# Side-chain edits in a minibinder against a Streptomyces protein

The target was an abortive infection protein-like C-terminal domain-containing protein from Streptomyces.

Target sequence: MDETLHATYDKAVDAGASKAETAVDHLRAAFSEAYGIKPDPSAAYSRAVKAVEAVANPLFLPNAPEPTLGKVRDHLDQGRHKYEMVISDKTGAPADIDAVVARISLLWHGQRDRHEGGSTSAPVTQEVAETAVDTAAILVHWISSGSIRKK

Starting binder sequence: SEEELRELRKDVRKHLRAFQLVAAVFVVLFKGVTGKKSRKKILADLKELIKELKEFIKQVKKENPKGDEVVEEILEDLEELLDDLEDLAKRSQ

A model of the two together, with the target as the first chain:
Amino acid sequence: MDETLHATYDKAVDAGASKAETAVDHLRAAFSEAYGIKPDPSAAYSRAVKAVEAVANPLFLPNAPEPTLGKVRDHLDQGRHKYEMVISDKTGAPADIDAVVARISLLWHGQRDRHEGGSTSAPVTQEVAETAVDTAAILVHWISSGSIRKK
Amino acid sequence: SEEELRELRKDVRKHLRAFQLVAAVFVVLFKGVTGKKSRKKILADLKELIKELKEFIKQVKKENPKGDEVVEEILEDLEELLDDLEDLAKRSQ
């Protein structure tokens, strides 16, 4: 096994261990901020985005110096033909990743509006926070379970 | 009242689904993590989720003193999830 394969393997092991626990920590915190006794909807939304980034960034943008969910969205949107879902569509072929891109876009739109929205940005409502946490849980599950394959 | 009961049923169902989604993530991530330190950190987060689930079950029972059948069915599902998560935590030690 040459030196390049050893380095790649060591990086994958380290990244997997570190990224998994980071994603779980963010998702649990997001859940607590949305569904817990003392909710903080804005914190829940922020943590939900971070949970998805923790698993998505290293998988889809392994070489990016400053990856964001927005950059993941752009990568997947521009490269839809490179990916497929494990689940089949109604013709029996592997489904496309439209559902993944749509859900990532939904989460990122809400995050971007707060950063770009200025004085007219609406606060995160309880229902929005709950939706963001639920969406993040689904995405983390899909990304972590291998439900999205590179062709 | 009928409206209050309808809202309780809706809220409890929503929480059950959210707990189930998050629990599924823990199951997937435990399968993929082999390092002892990382498993211990995930286990700590799982124990926090279990604590939150126990507190939620307690609150639902307090809010359902008359034992509405729909809420009781959802409580059975919540208690089953709690058992599954406690089993997962035990195996992961």
């Amino acid at each position: 096994m040459d030196e390049t394969l050893h380095a790649t393997y060591d990086k994958a092991v380290d990244a997997g261990a570190s990224k998994a626990e980071t994603a779980v920590d963010h998702l649990r915190a997001a859940f607590s901020e949305a569904y817990g006794i003392k909710p903080d909807p804005s914190a829940a939304y922020s943590r939900a985005v971070k949970a998805v980034e923790a698993v998505a960034n290293p998988l889809f943008l392994p070489n990016a110096p400053e990856p964001t969910l927005g950059k993941v969205r752009d990568h997947l949107d521009q490269g839809r033909h490179k990916y497929e879902m494990v689940i089949s569509d109604k013709t029996g072929a592997p489904a496309d990743i439209d559902a993944v891109v749509a859900r990532i876009s939904l989460l990122w739109h809400g995050q971007r509006d707060r950063h770009e929205g200025g004085s007219t940005s609406a606060p995160v409502t309880q229902e929005v926070a709950e939706t963001a946490v639920d969406t993040a849980a689904i995405l983390v599950h899909w990304i972590s379970s291998g439900s999205i394959r590179k062709k | 009242s009928e409206e209050e009961l309808r809202e309780l049923r809706k809220d409890v169902r929503k929480h059950l689904r959210a707990f189930q989604l998050v629990a599924a993530v823990f199951v997937v991530l435990f399968k993929g993590v082999t390092g002892k330190k990382s498993r211990k950190k995930i286990l700590a987060d799982l124990k926090e989720l279990i604590k939150e689930l126990k507190e939620f079950i307690k609150q639902v029972k307090k809010e359902n003193p008359k034992g509405d059948e729909v809420v009781e069915e959802i409580l059975e599902d919540l208690e089953e999830l709690l058992d599954d998560l406690e089993d997962l935590a035990k195996r992961s030690q």

All structures and effects on binding described here were computed, not measured.

## Helix 1 near the target's Tyr35

The variant His15→Trp + Leu21→Val was predicted to bind far less tightly than the starting design, which remained the current lead. His15 had lain against the target's Tyr35 and hydrogen-bonded to its backbone, while Leu21 had rested on the target's Asp134 and Ile138. The variant could not be placed reliably on the target, so its contacts were unknown.

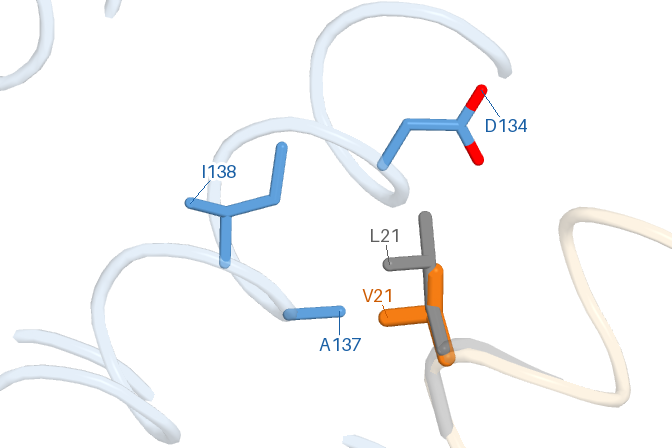
Leu21→Val overlaid on the earlier design's pose near target Asp134, Ala137 and Ile138, with the old side chain gray, the new one orange and target residues blue. Only one of the repeated predictions is pictured each time, with dashes for its possible hydrogen bonds; the description keeps to bonds found in a majority of the models.

Against the current lead, His15→Leu + Phe26→Ala was predicted to give a much poorer binder and was dropped. Again no dependable pose emerged. Leucine cannot make a side-chain hydrogen bond to the target's Tyr35, and alanine lacks the ring that had covered the target's Val24; either loss could have mattered.

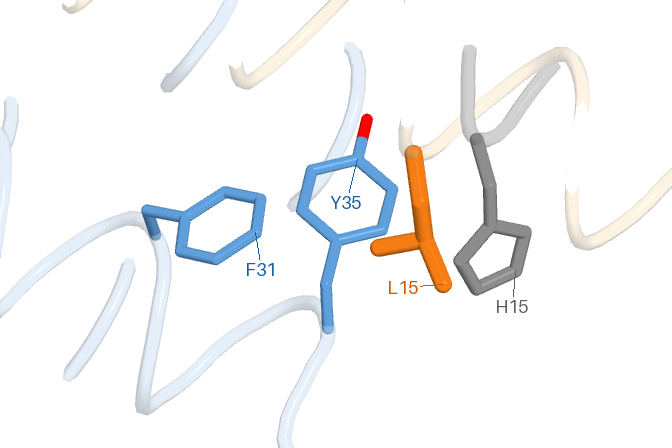
His15→Leu with target Phe31 and Tyr35.

## The surfaces around the target's His141 and Arg28

The Val28→Asp + Leu49→Phe variant was expected to bind far more tightly, and it became the current lead. In helix 1, Val28 had merely nestled against the target's His141, Ser144 and Ser145, whereas aspartate hydrogen-bonded to His141, plausibly a better match for this polar patch. In helix 2, Phe49 kept leucine's contact with the target's Phe31, now between two aromatic residues. The binder's Glu52 also reached Phe31 but lost its salt bridge to the target's Arg28.

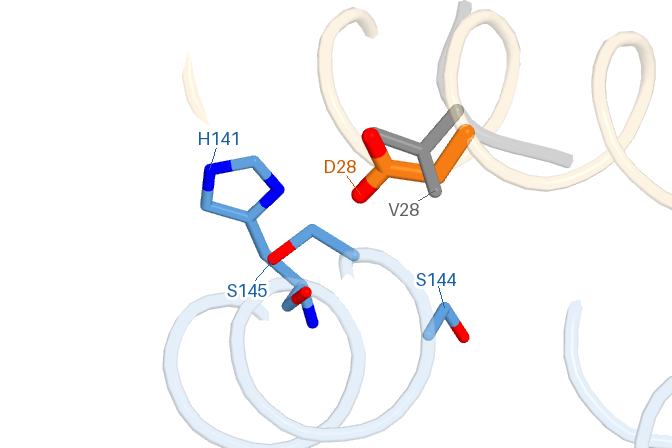
Val28→Asp with target His141, Ser144 and Ser145.

Asp28→Val + Gln59→Arg weakened the computed binding and was not kept. Valine restored the original packing but gave up the hydrogen bond to the target's His141. Position 59 had no lasting target contact with either side chain, making the reversion the likelier cause.

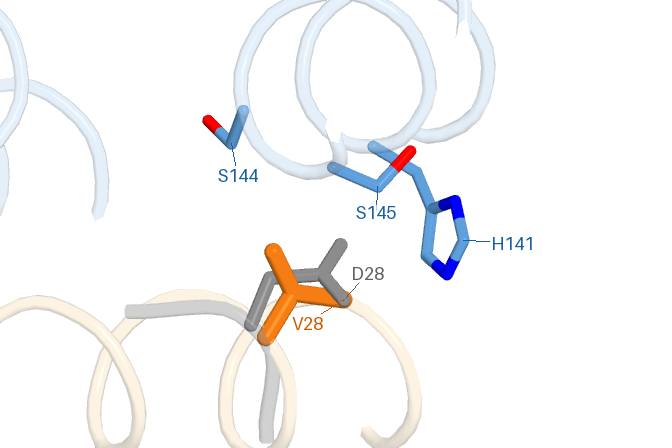
Asp28→Val with target His141, Ser144 and Ser145.

Leu8→Phe + Asp28→Val was likewise predicted to leave a poorer binder and was discarded. Position 8 stayed clear of the target, and the bond to the target's His141 was again lost. Two setbacks sharing one reversion suggested that the binder's Asp28 contributed in its own right.

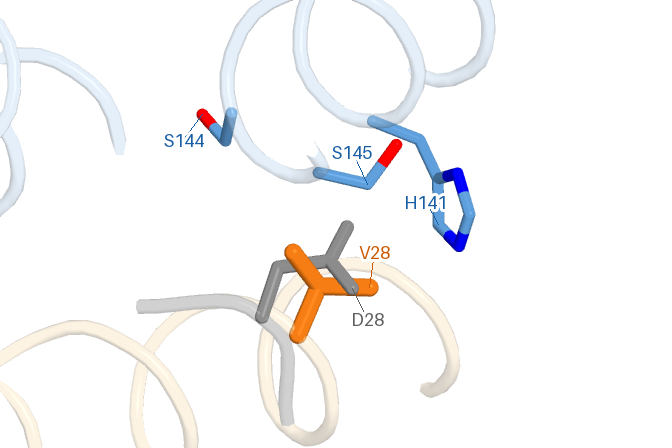
Asp28→Val with target His141, Ser144 and Ser145.

The Asp45→Glu + Gln59→Arg variant was expected to bind about as tightly as the current lead, which stood. Glutamate in helix 2 reproduced aspartate's situation, forming a salt bridge with the target's Arg28 while lying near the like charge of the target's Asp25. Arg59 again stayed out of the interface.

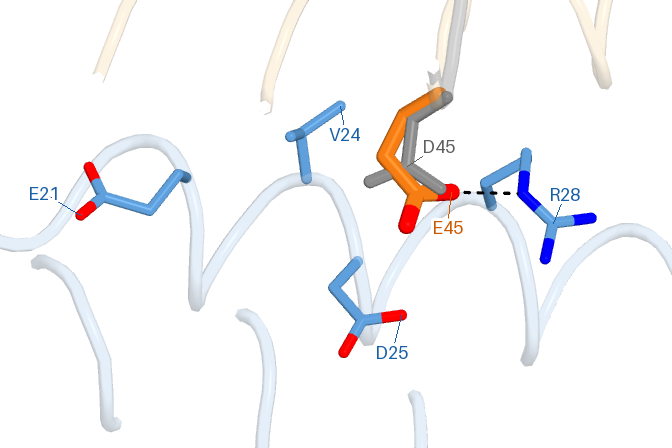
Asp45→Glu with target Glu21, Val24, Asp25 and Arg28.

## The middle and far end of helix 1

Arg17→Leu + Val22→Tyr left the modelled binding far weaker and was rejected. Position 17 had no stable target contact before or after. Tyr22 kept valine's contacts with the target's Leu27 and Phe31, reached Val133 and Ala137, and hydrogen-bonded to Asp134 and the nearby backbone. However, the binder's Ala18, Val25 and Asp45 each lost a contact, so the large ring may have disturbed the surrounding fit.

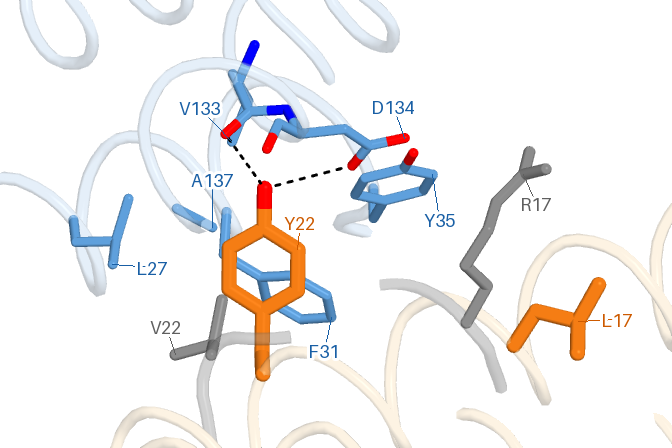
Arg17→Leu + Val22→Tyr with target Leu27, Phe31, Tyr35, Val133, Asp134 and Ala137.

Val22→Ala + Asp28→Leu was predicted to make a much poorer binder, leaving the current lead in place. Ala22 still touched the target's Phe31 but no longer Leu27. Leu28 lay against the target's His141 and Ser145 without a hydrogen bond, echoing the valine variants, although the two edits could not be separated here.

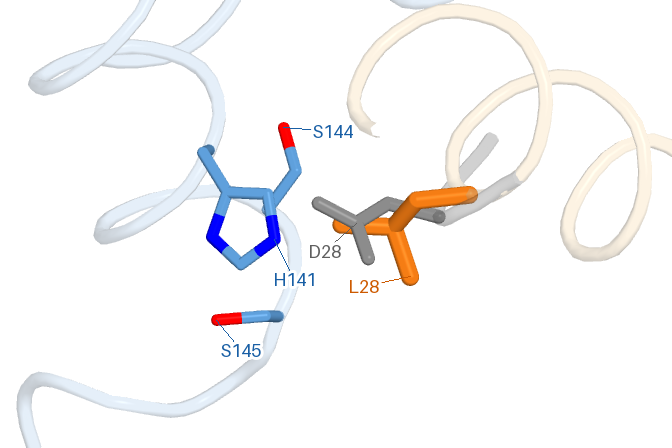
Asp28→Leu with target His141, Ser144 and Ser145.

The Ala24→Pro + Lys90→Glu variant was predicted to bind more tightly, and it took over as the current lead. Proline sat against the target's His141 as alanine had, and position 90 in helix 3 remained off the interface. The binder's Leu29 gained the target's Ser144, while its Val22 and Glu52 lost Phe31. Proline might have reshaped helix 1 a little, but the contacts did not explain the gain.

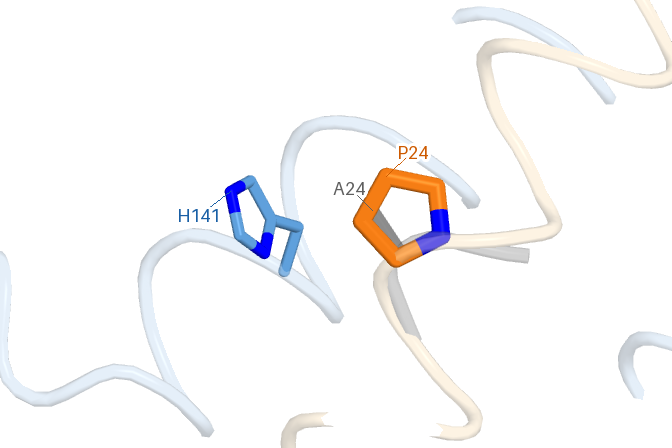
Ala24→Pro with target His141.

Leu29→Val + Phe30→Leu tightened the computed binding further, and both edits were carried forward. The shorter Val29 retained the target's Ala20 and Val24 but released Ser144, and position 30 made no persistent target contact. The binder's Glu52 settled against the target's Ser32, while Lys41 and Ile42 each shed a contact. No clear cause was evident in these shifts.

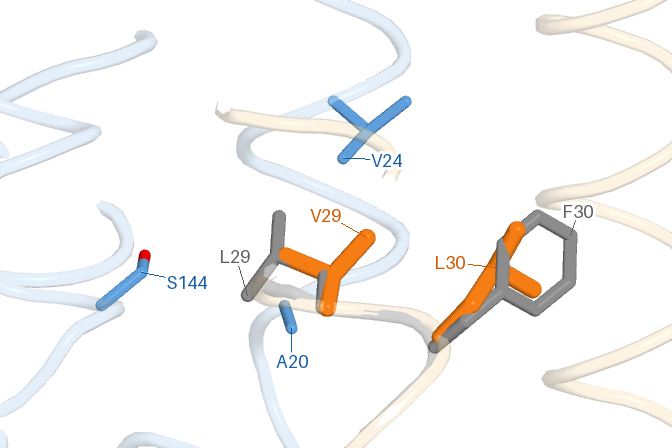
Leu29→Val + Phe30→Leu with target Ala20, Val24 and Ser144.

## Helix 2 and the target's charged flank

Val22→Ala + Asp45→Asn was predicted to leave binding essentially unchanged and was not adopted. Ala22 lost the target's Leu27 and only grazed Phe31 and Ala137, which suggested in hindsight that Leu28 had caused the earlier large drop. Asn45 exchanged the salt bridge with the target's Arg28 for a hydrogen bond and removed the like-charge pairing with Asp25, effects that may have cancelled.

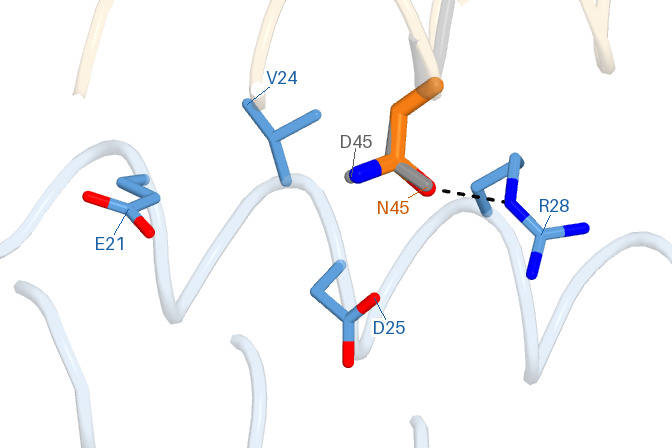
Asp45→Asn with target Glu21, Val24, Asp25 and Arg28.

The Asp45→Gln + Glu52→Met variant was expected to match the current lead in binding, and did not replace it. Glutamine also offered the target's Arg28 a neutral hydrogen bond. Met52 stayed against the target's Phe31 and Ser32 without glutamate's hydrogen bond to the serine, so that bond appeared dispensable.

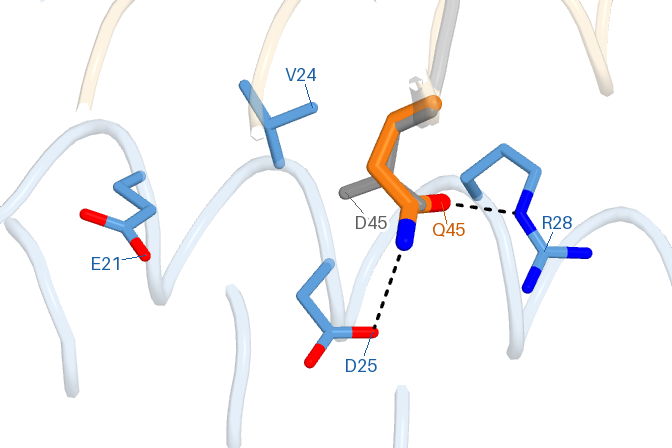
Asp45→Gln with target Glu21, Val24, Asp25 and Arg28.

Ser38→Arg + Asp45→Ala left the modelled binding about as tight, so the current lead was retained. Where serine had hydrogen-bonded to the target's Glu21, arginine formed a salt bridge, touched Ser18 and bonded to the backbone of Ala17. Ala45 hardly reached the target's Val24 and Arg28. Either position 45 contributed little or Arg38 compensated for it.

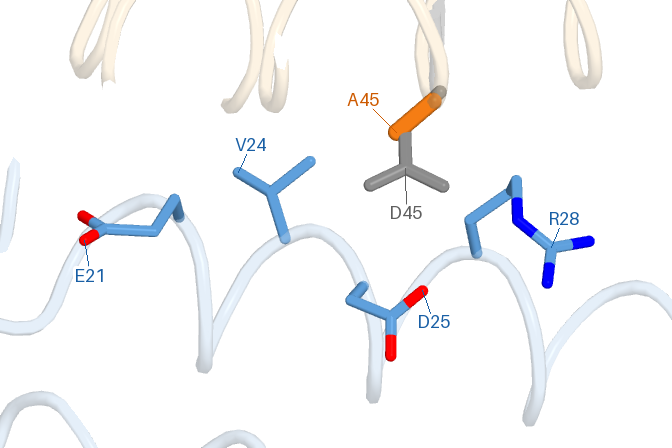
Asp45→Ala with target Glu21, Val24, Asp25 and Arg28.

## Across helices 1 and 2

Against the current lead, Asp28→Thr + Ile42→Lys was predicted to give a far poorer binder and was set aside. Thr28 preserved the hydrogen bond to the target's His141 and the contacts with both serines. Lys42 touched the target's Glu21, as isoleucine had, without forming a salt bridge, and the binder's Asp45 and Glu48 stopped packing against the target's Arg28. Aspartate's charge may have mattered beyond its hydrogen bond, or lysine may have unsettled helix 2.

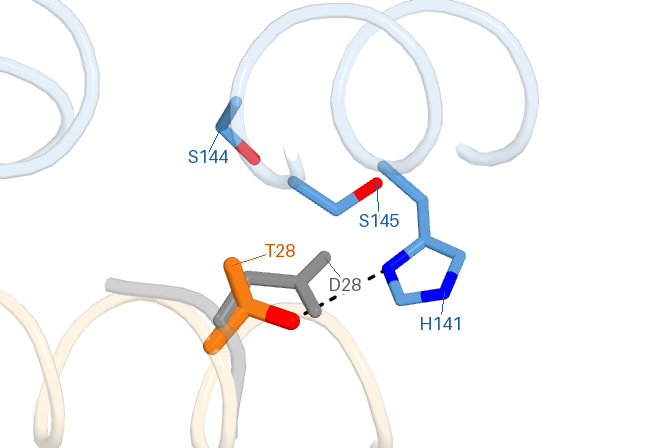
Asp28→Thr with target His141, Ser144 and Ser145.

The Leu21→His + Asp45→Pro variant was expected to bind less tightly and was not retained. His21 kept leucine's contacts with the target's Asp134 and Ile138, though it was a more polar partner for the isoleucine. Pro45 touched the target's Val24 and Arg28 but made no salt bridge. Since other replacements had lost that bridge without evident cost, helix strain from proline or the change at position 21 seemed likelier explanations.

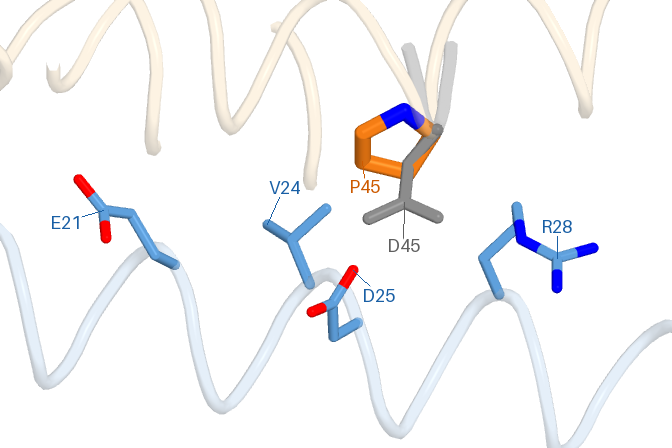
Asp45→Pro with target Glu21, Val24, Asp25 and Arg28.

Ala18→Gln + Asp28→Glu greatly weakened the predicted binding and was dropped. Gln18 kept alanine's contacts with the target's Phe31 and Tyr35 and added hydrogen bonds to Tyr35 and Asp134. Yet the binder's His15 lost its bond to the Tyr35 backbone and its Leu21 left Ile138, hinting at crowding. Glu28 preserved the negative charge but not the hydrogen bond to the target's His141, perhaps because it was too long.

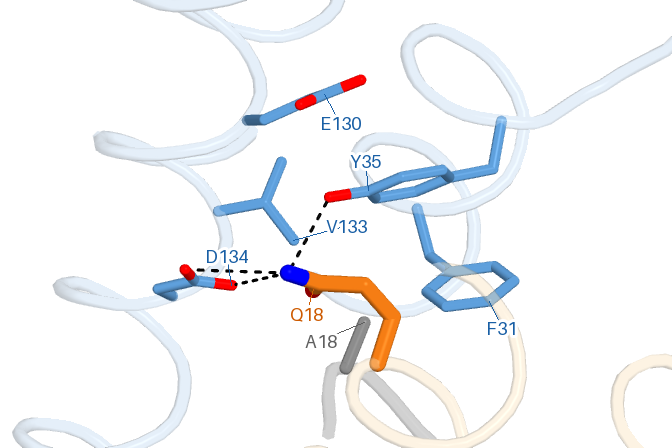
Ala18→Gln with target Phe31, Tyr35, Glu130, Val133 and Asp134.

## The interface as a whole

The best design combined Ala24→Pro + Val28→Asp + Leu29→Val + Phe30→Leu + Leu49→Phe + Lys90→Glu. It was predicted to bind far better than the starting design, with a confidently modelled interface.

Final binder sequence: SEEELRELRKDVRKHLRAFQLVAPVFVDVLKGVTGKKSRKKILADLKEFIKELKEFIKQVKKENPKGDEVVEEILEDLEELLDDLEDLAERSQ

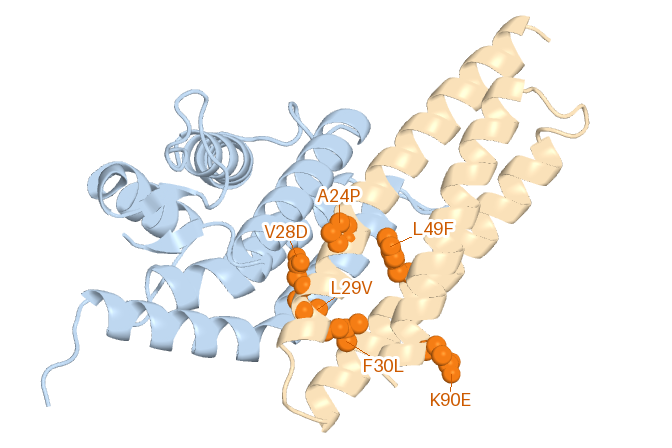
The final complex, with the target pale blue, the binder pale orange and side chains differing from the start as orange spheres.

The predictions most clearly favored aspartate at binder position 28, a short, charged hydrogen-bonding partner for the target's His141. Every variant with valine, leucine, threonine or glutamate there fared worse. Along the rest of helix 1, they favored small side chains at 18 and 22, and nonpolar ones at 21, 25, 26 and 29 facing the target's Ile138, Leu27, Val24 and Ala20. His15 was best retained beside the target's Tyr35, where the binder's Lys14, never edited, also formed a salt bridge to Glu130. Pro24, Val29, Leu30, Glu90 and Phe49, the last against the target's Phe31, all arrived in favorable pairs, so their individual merits remained unresolved.

Helix 2 appeared more permissive, accepting acidic, amide or small side chains at 45, arginine at 38 and methionine at 52, without predicted gain. With the caveat that each came with a second edit, the predictions argued against bulk at 18 or 22, even when it added hydrogen bonds, and against lysine at 42, proline at 45 and replacement of His15, Leu21 or Phe26.